# Fitting a nanobody to an archaeal phosphoesterase

A phenylalanine on a helix is the landmark of this binding site, with other hydrophobic side chains and several acidic ones around it. It belongs to the target, a calcineurin-like phosphoesterase domain-containing protein from Candidatus Woesearchaeota. The binder is a 118-residue nanobody. All structures and binding effects described here come from computer prediction, and none from laboratory measurement.

Target sequence: MKLVAFVDLHADGRRLKQLRMLVQREKPSLLLCAGDISVFEQGLGEMLFAINQMGKAVIVHGNHESEERMADLAGFFEDISFVHNGFIVHENVAIVGHGGGGFDTRDRSFERTGKKLHRALAKHKGKSIFIMHAPPYGTALDAIMDGHRGSKSYREFIEKAQPDLAICGHFHEHAGKEDRIGKTRVINPGPRGMVIEL

Starting nanobody: EVQLVESGGGLVQPGGSLRLSCTASGMFSIILMMGWYRQAPGNQRELAATITNGGRTNYADSVKGRFTISRDKNTVYLQMNSLKPEDTAVYYCHLAALIPGLGLEHYWGQGTQVTVSS

The predicted pose of the binder on its target:
Amino acid sequence: MKLVAFVDLHADGRRLKQLRMLVQREKPSLLLCAGDISVFEQGLGEMLFAINQMGKAVIVHGNHESEERMADLAGFFEDISFVHNGFIVHENVAIVGHGGGGFDTRDRSFERTGKKLHRALAKHKGKSIFIMHAPPYGTALDAIMDGHRGSKSYREFIEKAQPDLAICGHFHEHAGKEDRIGKTRVINPGPRGMVIEL
Amino acid sequence: EVQLVESGGGLVQPGGSLRLSCTASGMFSIILMMGWYRQAPGNQRELAATITNGGRTNYADSVKGRFTISRDKNTVYLQMNSLKPEDTAVYYCHLAALIPGLGLEHYWGQGTQVTVSS
């Protein structure tokens, strides 16, 4: 299954045009977005419309979208799935998501809801993907100066659930990079996007 | 300044047909959804049919197979066939649209009466 993953568009028309060209060339079966498609919700509806015209998408919100506003607007598009605190199955791939965050190393609410997401992944016999916005702690994707600013809660979830792929953004300087946590491939696809074969 | 202009209501006998139309005008960037809701005397307003920007339709169970919603640009139509006395209601046009500077807004028409009676 061919995917295109992206994040951090921030309603930028040039980024959107470049992404559309990639999608037209690669013809993925699914788009994955790790959030920050708007500028503090400005342009969110128009960006969702544009993403829906490119294909079927699974998204989480970032720091520039509230959970409530993203859910409300995404609901108008049958080919967009907002998966914060939930999961879906697409062509035998389980996709779980948790959006927002990016400033705290721990999220106690996620640590509680993550148990449900882990149980959903454990029952699935196919490939699995975790979409987050903030990166997990302790990778090349959250390195700032000589430390790490990522989520320990997300890292622990990945260590336990071991999805095949984890997608994040938030730290723009790490766009295009990848790392691993155990067997899990962890990527920051950036606004230009990454093509993924699963 | 968004306006919805409805037409096509009236009196019809059971088994008859009517076609409602509603045209949206004003300053909006994207129409997300248009639809028809109805309200019989003493009842709450209920969905009859909707159509998204992409053309996906949704119908209340009570009208499925008898009503057909369609859209041409800023105009939405409701073809109502095999009408029953239970379809008697005021039919309201609904628009969900993105408005420059405001985001998502909802608009309603003033309603058009449909009466099904022998």

Numbering runs sequentially along each chain, without an antibody numbering scheme. The landmark is target F76, and the nanobody approaches it with all three binding loops, CDR1, CDR2 and CDR3. Every mutation is in the nanobody. Each mutant is made from and compared with the reference, the best design so far, which at first is the starting nanobody.

## I99P, L102G and E105Q

These positions lie in CDR3. L102 grazes target R69, while I99 and E105 have no lasting contact with the target. What happens to binding in this mutant?

It is predicted to go down, and the model cannot place the mutant reliably on the target. The sparse original contacts do not explain this, though proline and glycine may alter the loop's shape.

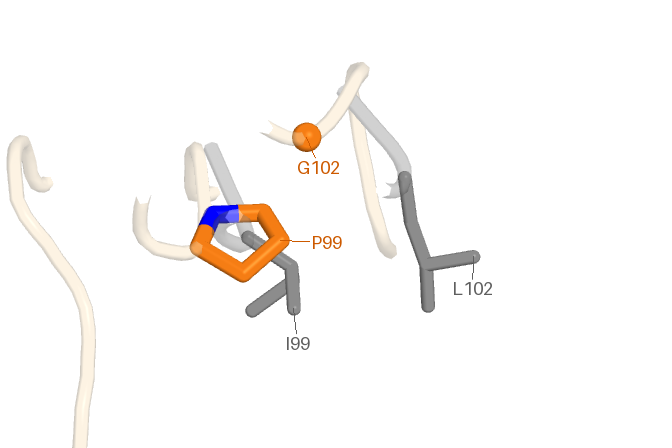
L102G and I99P, with no target residue near enough to draw; in all close-ups, old side chains are gray, new ones orange and target residues blue. The close-ups each come from a single predicted structure, whose polar contacts are dashed; a bond that most other predictions lack is treated as absent in the text.

## R56F

R56, in CDR2, rests against target E78. Does R56F undermine what the reference already does well?

Yes, predicted binding falls, and no dependable bound arrangement emerges. Although the arginine forms no salt bridge, its positive charge probably suits this acidic loop of the target.

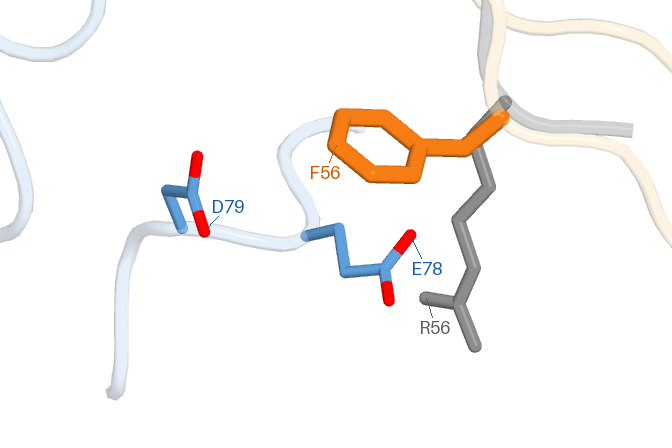
R56F beside target E78 and D79.

## N53Y, L102R and L104V

N53 in CDR2 lies against target F49. In CDR3, L102 brushes target R69, and L104 covers target L73 and F76. Should this combination be avoided?

Yes, predicted binding drops sharply, leaving the nanobody's position uncertain. Valine may cover the hydrophobic patch less well, and arginine may repel target R69, but the effects cannot be separated.

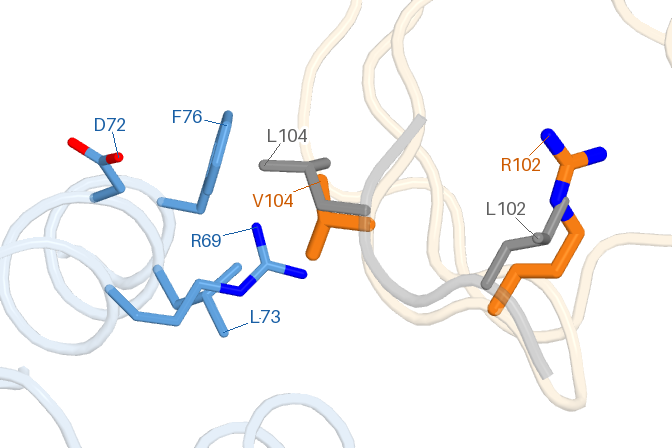
L104V and L102R with target R69, D72, L73 and F76.

## I30L, G103P and L104K

I30 in CDR1 contacts target E46 and F49. G103 only skims target R69, and L104 sits on target L73 and F76. Do these mutations strengthen or weaken the complex?

They weaken it in the prediction, which gives no trustworthy placement. Lysine brings charge to a hydrophobic contact and proline restricts the backbone, so there is more than one plausible cause.

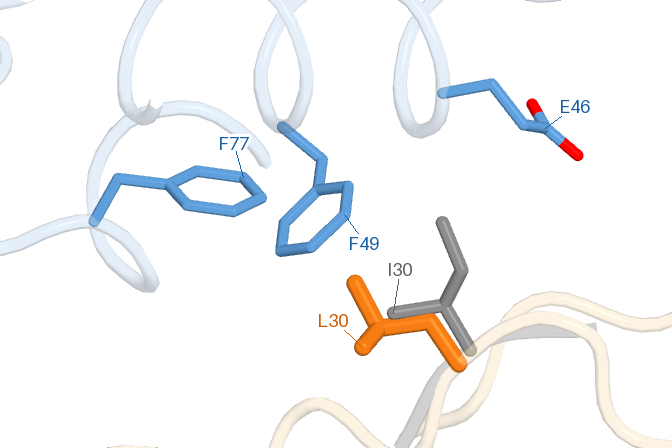
I30L near target E46, F49 and F77.

## R56D

The reference still has R56 against target E78. After R56D, how well does the nanobody bind?

Probably far less well, and the model finds no convincing way to dock it. Aspartate likely repels target E78 and D79. Together with the smaller loss from neutral phenylalanine, this suggests that positive charge helps near this loop.

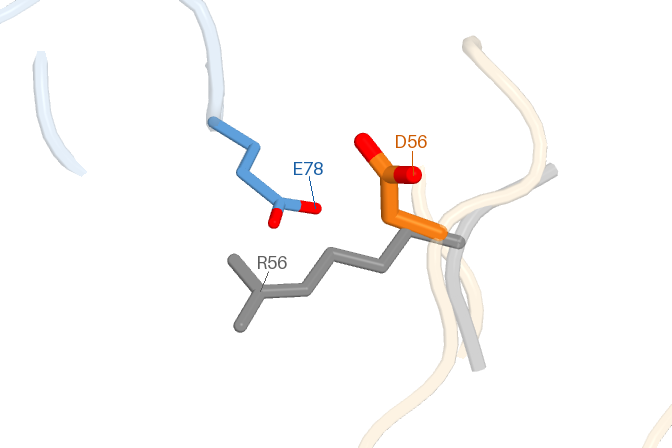
R56D next to target E78.

## L32N, L98I and L104D

L32 in CDR1 meets target F76 and F77. In CDR3, L98 lies over target G45 and E46, and L104 over target L73 and F76. Would these mutations hurt how the nanobody sticks?

Yes, they are predicted to hurt badly, and no clear binding arrangement remains. Two leucines facing hydrophobic surface turn polar, a likely cost, and the aspartate may also repel target D72.

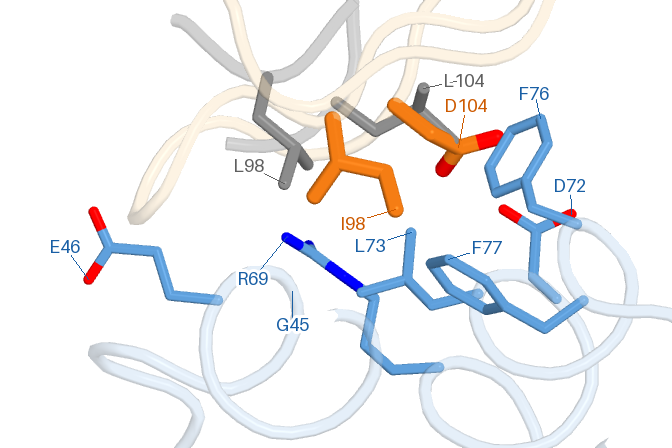
L98I and L104D with target G45, E46, R69, D72, L73, F76 and F77.

## I30V, N53S and L104F

I30 and N53 both touch target F49, with I30 also reaching target E46. L104 contacts target L73 and F76. What happens to binding in this mutant?

It likely falls a long way, and the modelled placement is unreliable. Shortening both side chains at target F49 may leave its ring poorly covered, though the new phenylalanine could also contribute.

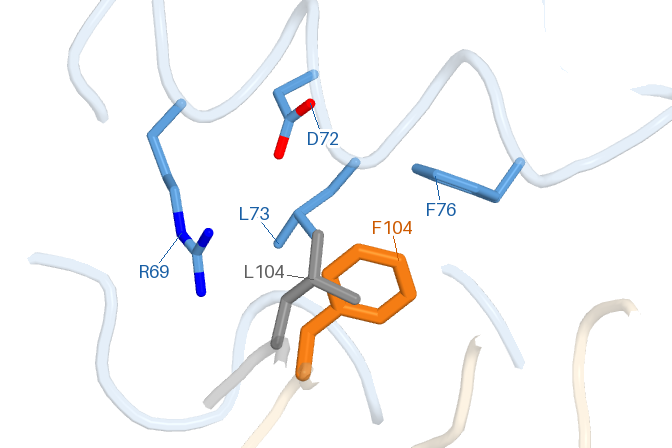
L104F facing target R69, D72, L73 and F76.

## L32N, L98V and L102V

L32 leans on target F76 and F77, L98 on target G45 and E46, and L102 lightly on target R69. Does this set undermine what the reference does well?

Yes, severely, according to the prediction, which settles on no firm position. Both mutants carrying L32N fare poorly, hinting that the target's rings prefer a hydrophobic partner, although L32N is never tested alone.

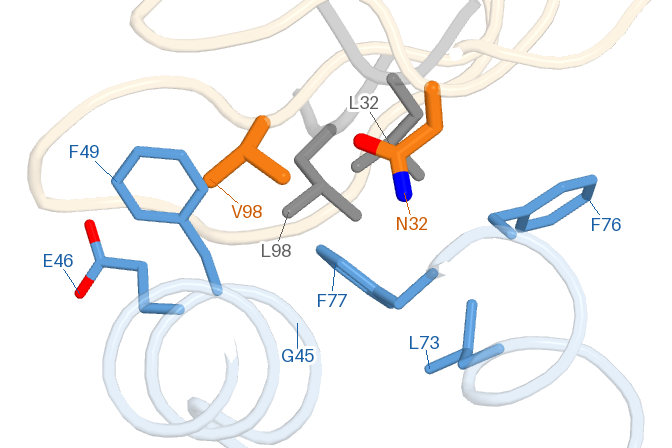
L32N and L98V with target G45, E46, F49, L73, F76 and F77.

## L32Y, R56K and G103L

L32 contacts target F76 and F77, R56 contacts target E78, and G103 sits at the fringe by target R69. Should these mutations be avoided?

As a set, yes: computed binding drops steeply, with no credible complex. Lysine keeps the positive charge, so added bulk at 32 or 103 may be the trouble.

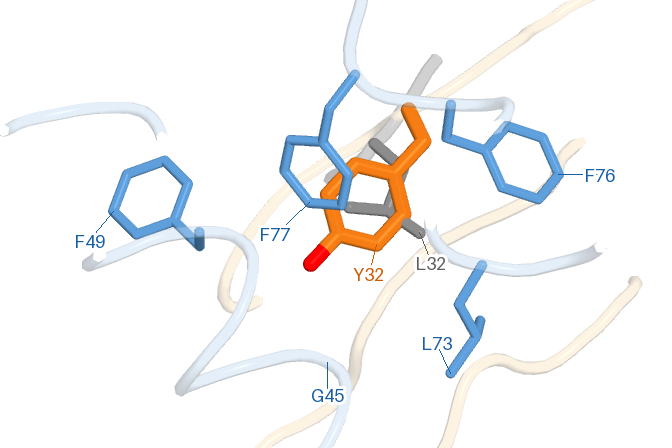
L32Y among target G45, F49, L73, F76 and F77.

## L32A, T52I and L98M

L32 rests on target F76 and F77, and L98 on target G45 and E46. T52, in CDR2, makes only glancing contact with target F76 and E78. Does this trio strengthen or weaken the complex?

It is predicted to weaken it greatly, leaving the binding arrangement unresolved. Alanine may leave a gap beside the rings. Polar, larger and smaller replacements for L32 all accompany large losses, though always alongside other mutations.

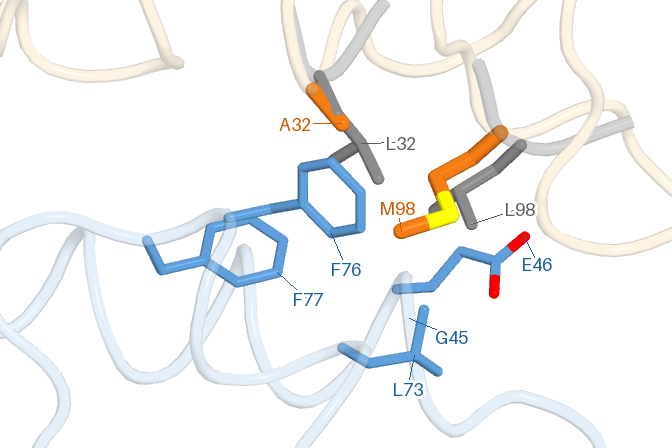
L98M and L32A with target G45, E46, L73, F76 and F77.

## T52G, G54M and L104W

In CDR2, T52 grazes target F76 and E78, and G54 grazes target E78. L104 covers target L73 and F76. After these mutations, how well does the nanobody bind?

Probably much less well, with no placement the model can support. Adding one glycine and removing another could reshape CDR2, which leaves the tryptophan's own effect unknown.

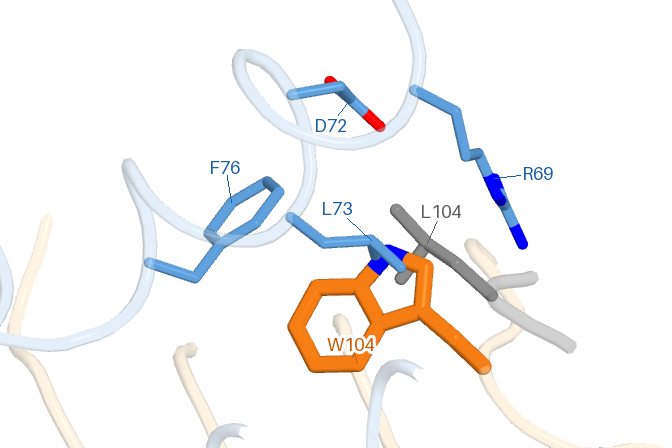
L104W near target R69, D72, L73 and F76.

## N53V

N53 presents a polar amide to the ring of target F49. Would N53V hurt how the nanobody sticks?

No, it is predicted to help. V53 keeps the contact with target F49 and adds target F77. A compact hydrophobic side chain probably suits these rings better than an amide, which gives up hydrogen bonds to water when buried. This mutant becomes the reference.

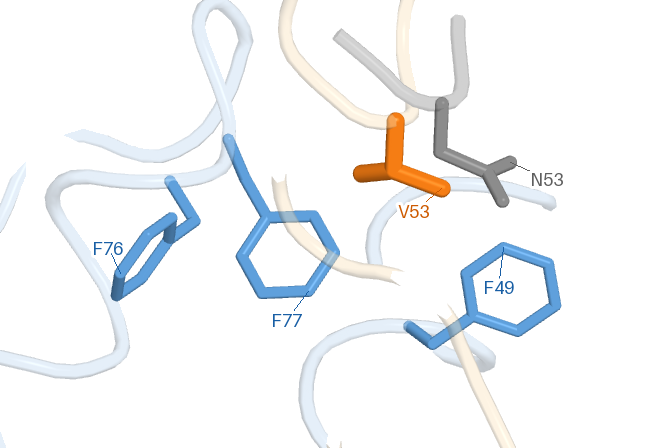
N53V with target F49, F76 and F77.

## T52R, R56F and H106R

In the new reference, T52 just brushes target F76, R56 lies against target E78, and H106 in CDR3 has no consistent target contact. What happens to binding in this mutant?

It likely goes up a great deal. R52 forms a salt bridge with target E78, hydrogen-bonds to the backbone of target G75 and lies against target F76. R106 forms a salt bridge with target D72, while F56 keeps the contact with target E78.

R56F alone lowers predicted binding in the starting design, but here R52 may supply the positive charge it removes. No mutation can be credited individually, and all three carry forward.

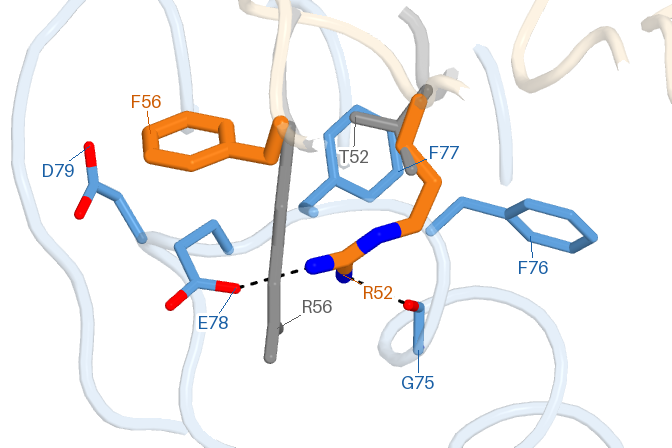
T52R and R56F with target G75, F76, F77, E78 and D79.

## L104I

L104 still sits on target L73 and F76. Does L104I undermine what the reference does well?

Yes, predicted binding declines. I104 touches the same residues, but the hydrogen bond from nanobody S29 in CDR1 to target E46 disappears. Isoleucine branches closer to the backbone and may seat the nanobody a little differently. The reference keeps its leucine.

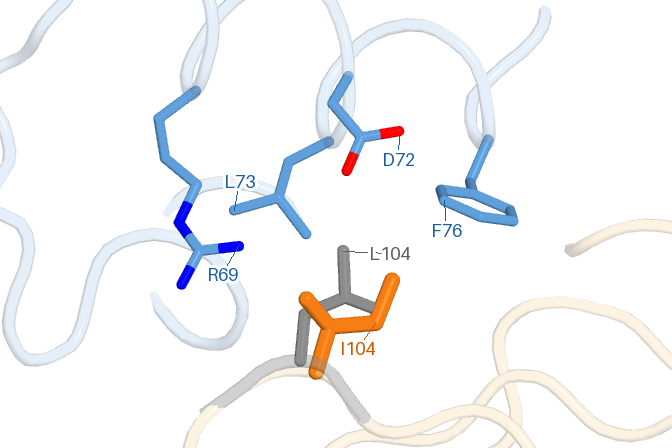
L104I facing target R69, D72, L73 and F76.

## V53M

V53 touches target F49 and F77. Should V53M be avoided?

Yes, computed binding drops. M53 meets the same rings, so the contacts alone do not explain the loss. The longer, more flexible methionine may fit less snugly than valine, which stays.

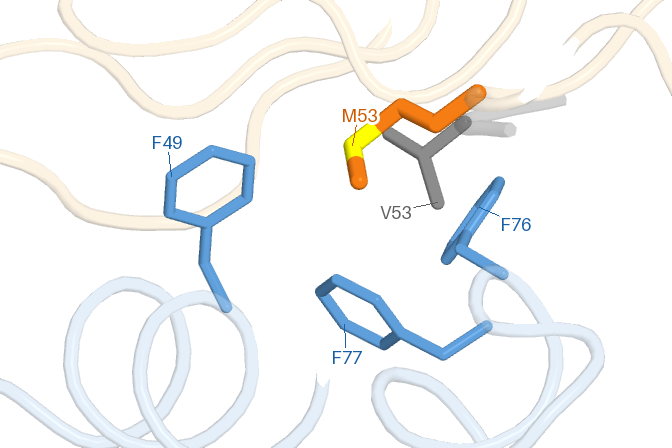
V53M beside target F49, F76 and F77.

## M33Q, L98V and L104W

M33 in CDR1 contacts target F76, L98 contacts target G45 and E46, and L104 contacts target L73 and F76. Do these mutations strengthen or weaken the complex?

They are predicted to strengthen it. Q33 and V98 keep their predecessors' contacts. W104 leaves target F76, lies across target L44, R69 and L73, and hydrogen-bonds to target D72. Nanobody L32 gains contact with target L73, while S29 loses its hydrogen bond to target E46, so that bond appears dispensable.

Tryptophan's broad ring and NH group plausibly suit this mixed surface, but the gain belongs to the set. L98V and L104W each appear earlier in much poorer mutants, so their context seems to matter. All three mutations are kept.

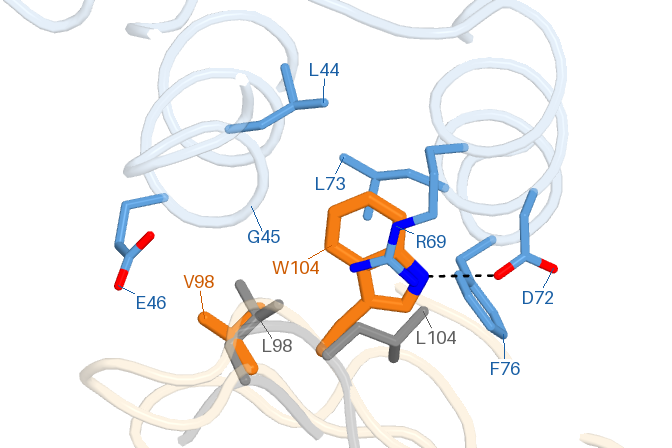
L104W and L98V with target L44, G45, E46, R69, D72, L73 and F76.

## What this target wants from a binder

The best design carries M33Q, T52R, N53V, R56F, L98V, L104W and H106R. Its interface is modelled with confidence, and it is predicted to bind far better than the starting nanobody.

Final nanobody: EVQLVESGGGLVQPGGSLRLSCTASGMFSIILQMGWYRQAPGNQRELAATIRVGGFTNYADSVKGRFTISRDKNTVYLQMNSLKPEDTAVYYCHLAAVIPGLGWERYWGQGTQVTVSS

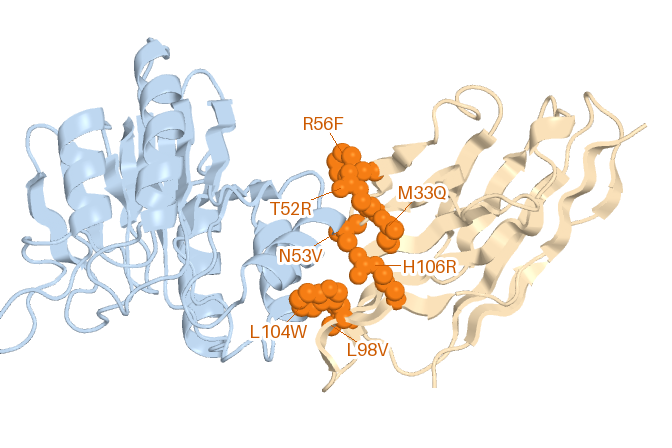
The final complex, with the target in pale blue, the nanobody in pale orange and side chains that differ from the start as orange spheres.

The predictions favor close cover of the target's aromatic patch. Nanobody L32, Q33, A96, R52 and R106 surround target F76, while hydrophobic I30, L32 and V53 cover target F49 and F77. Compact valine does better at 53 than asparagine or methionine. In CDR3, V98 lies over target G45 and E46, and tryptophan at 104 spans a broad surface while bonding to target D72.

At the acidic edges, the predictions favor positive charge: arginine at 52 for target E78 and at 106 for target D72. Phenylalanine at 56 appears acceptable in their company.

They disfavor aspartate at 56, removing that position's positive charge without a replacement nearby, and isoleucine at 104. With less certainty, because these come only in combinations, they also argue against replacing L32, putting charge at 104, and adding or removing glycine or introducing proline in the binding loops.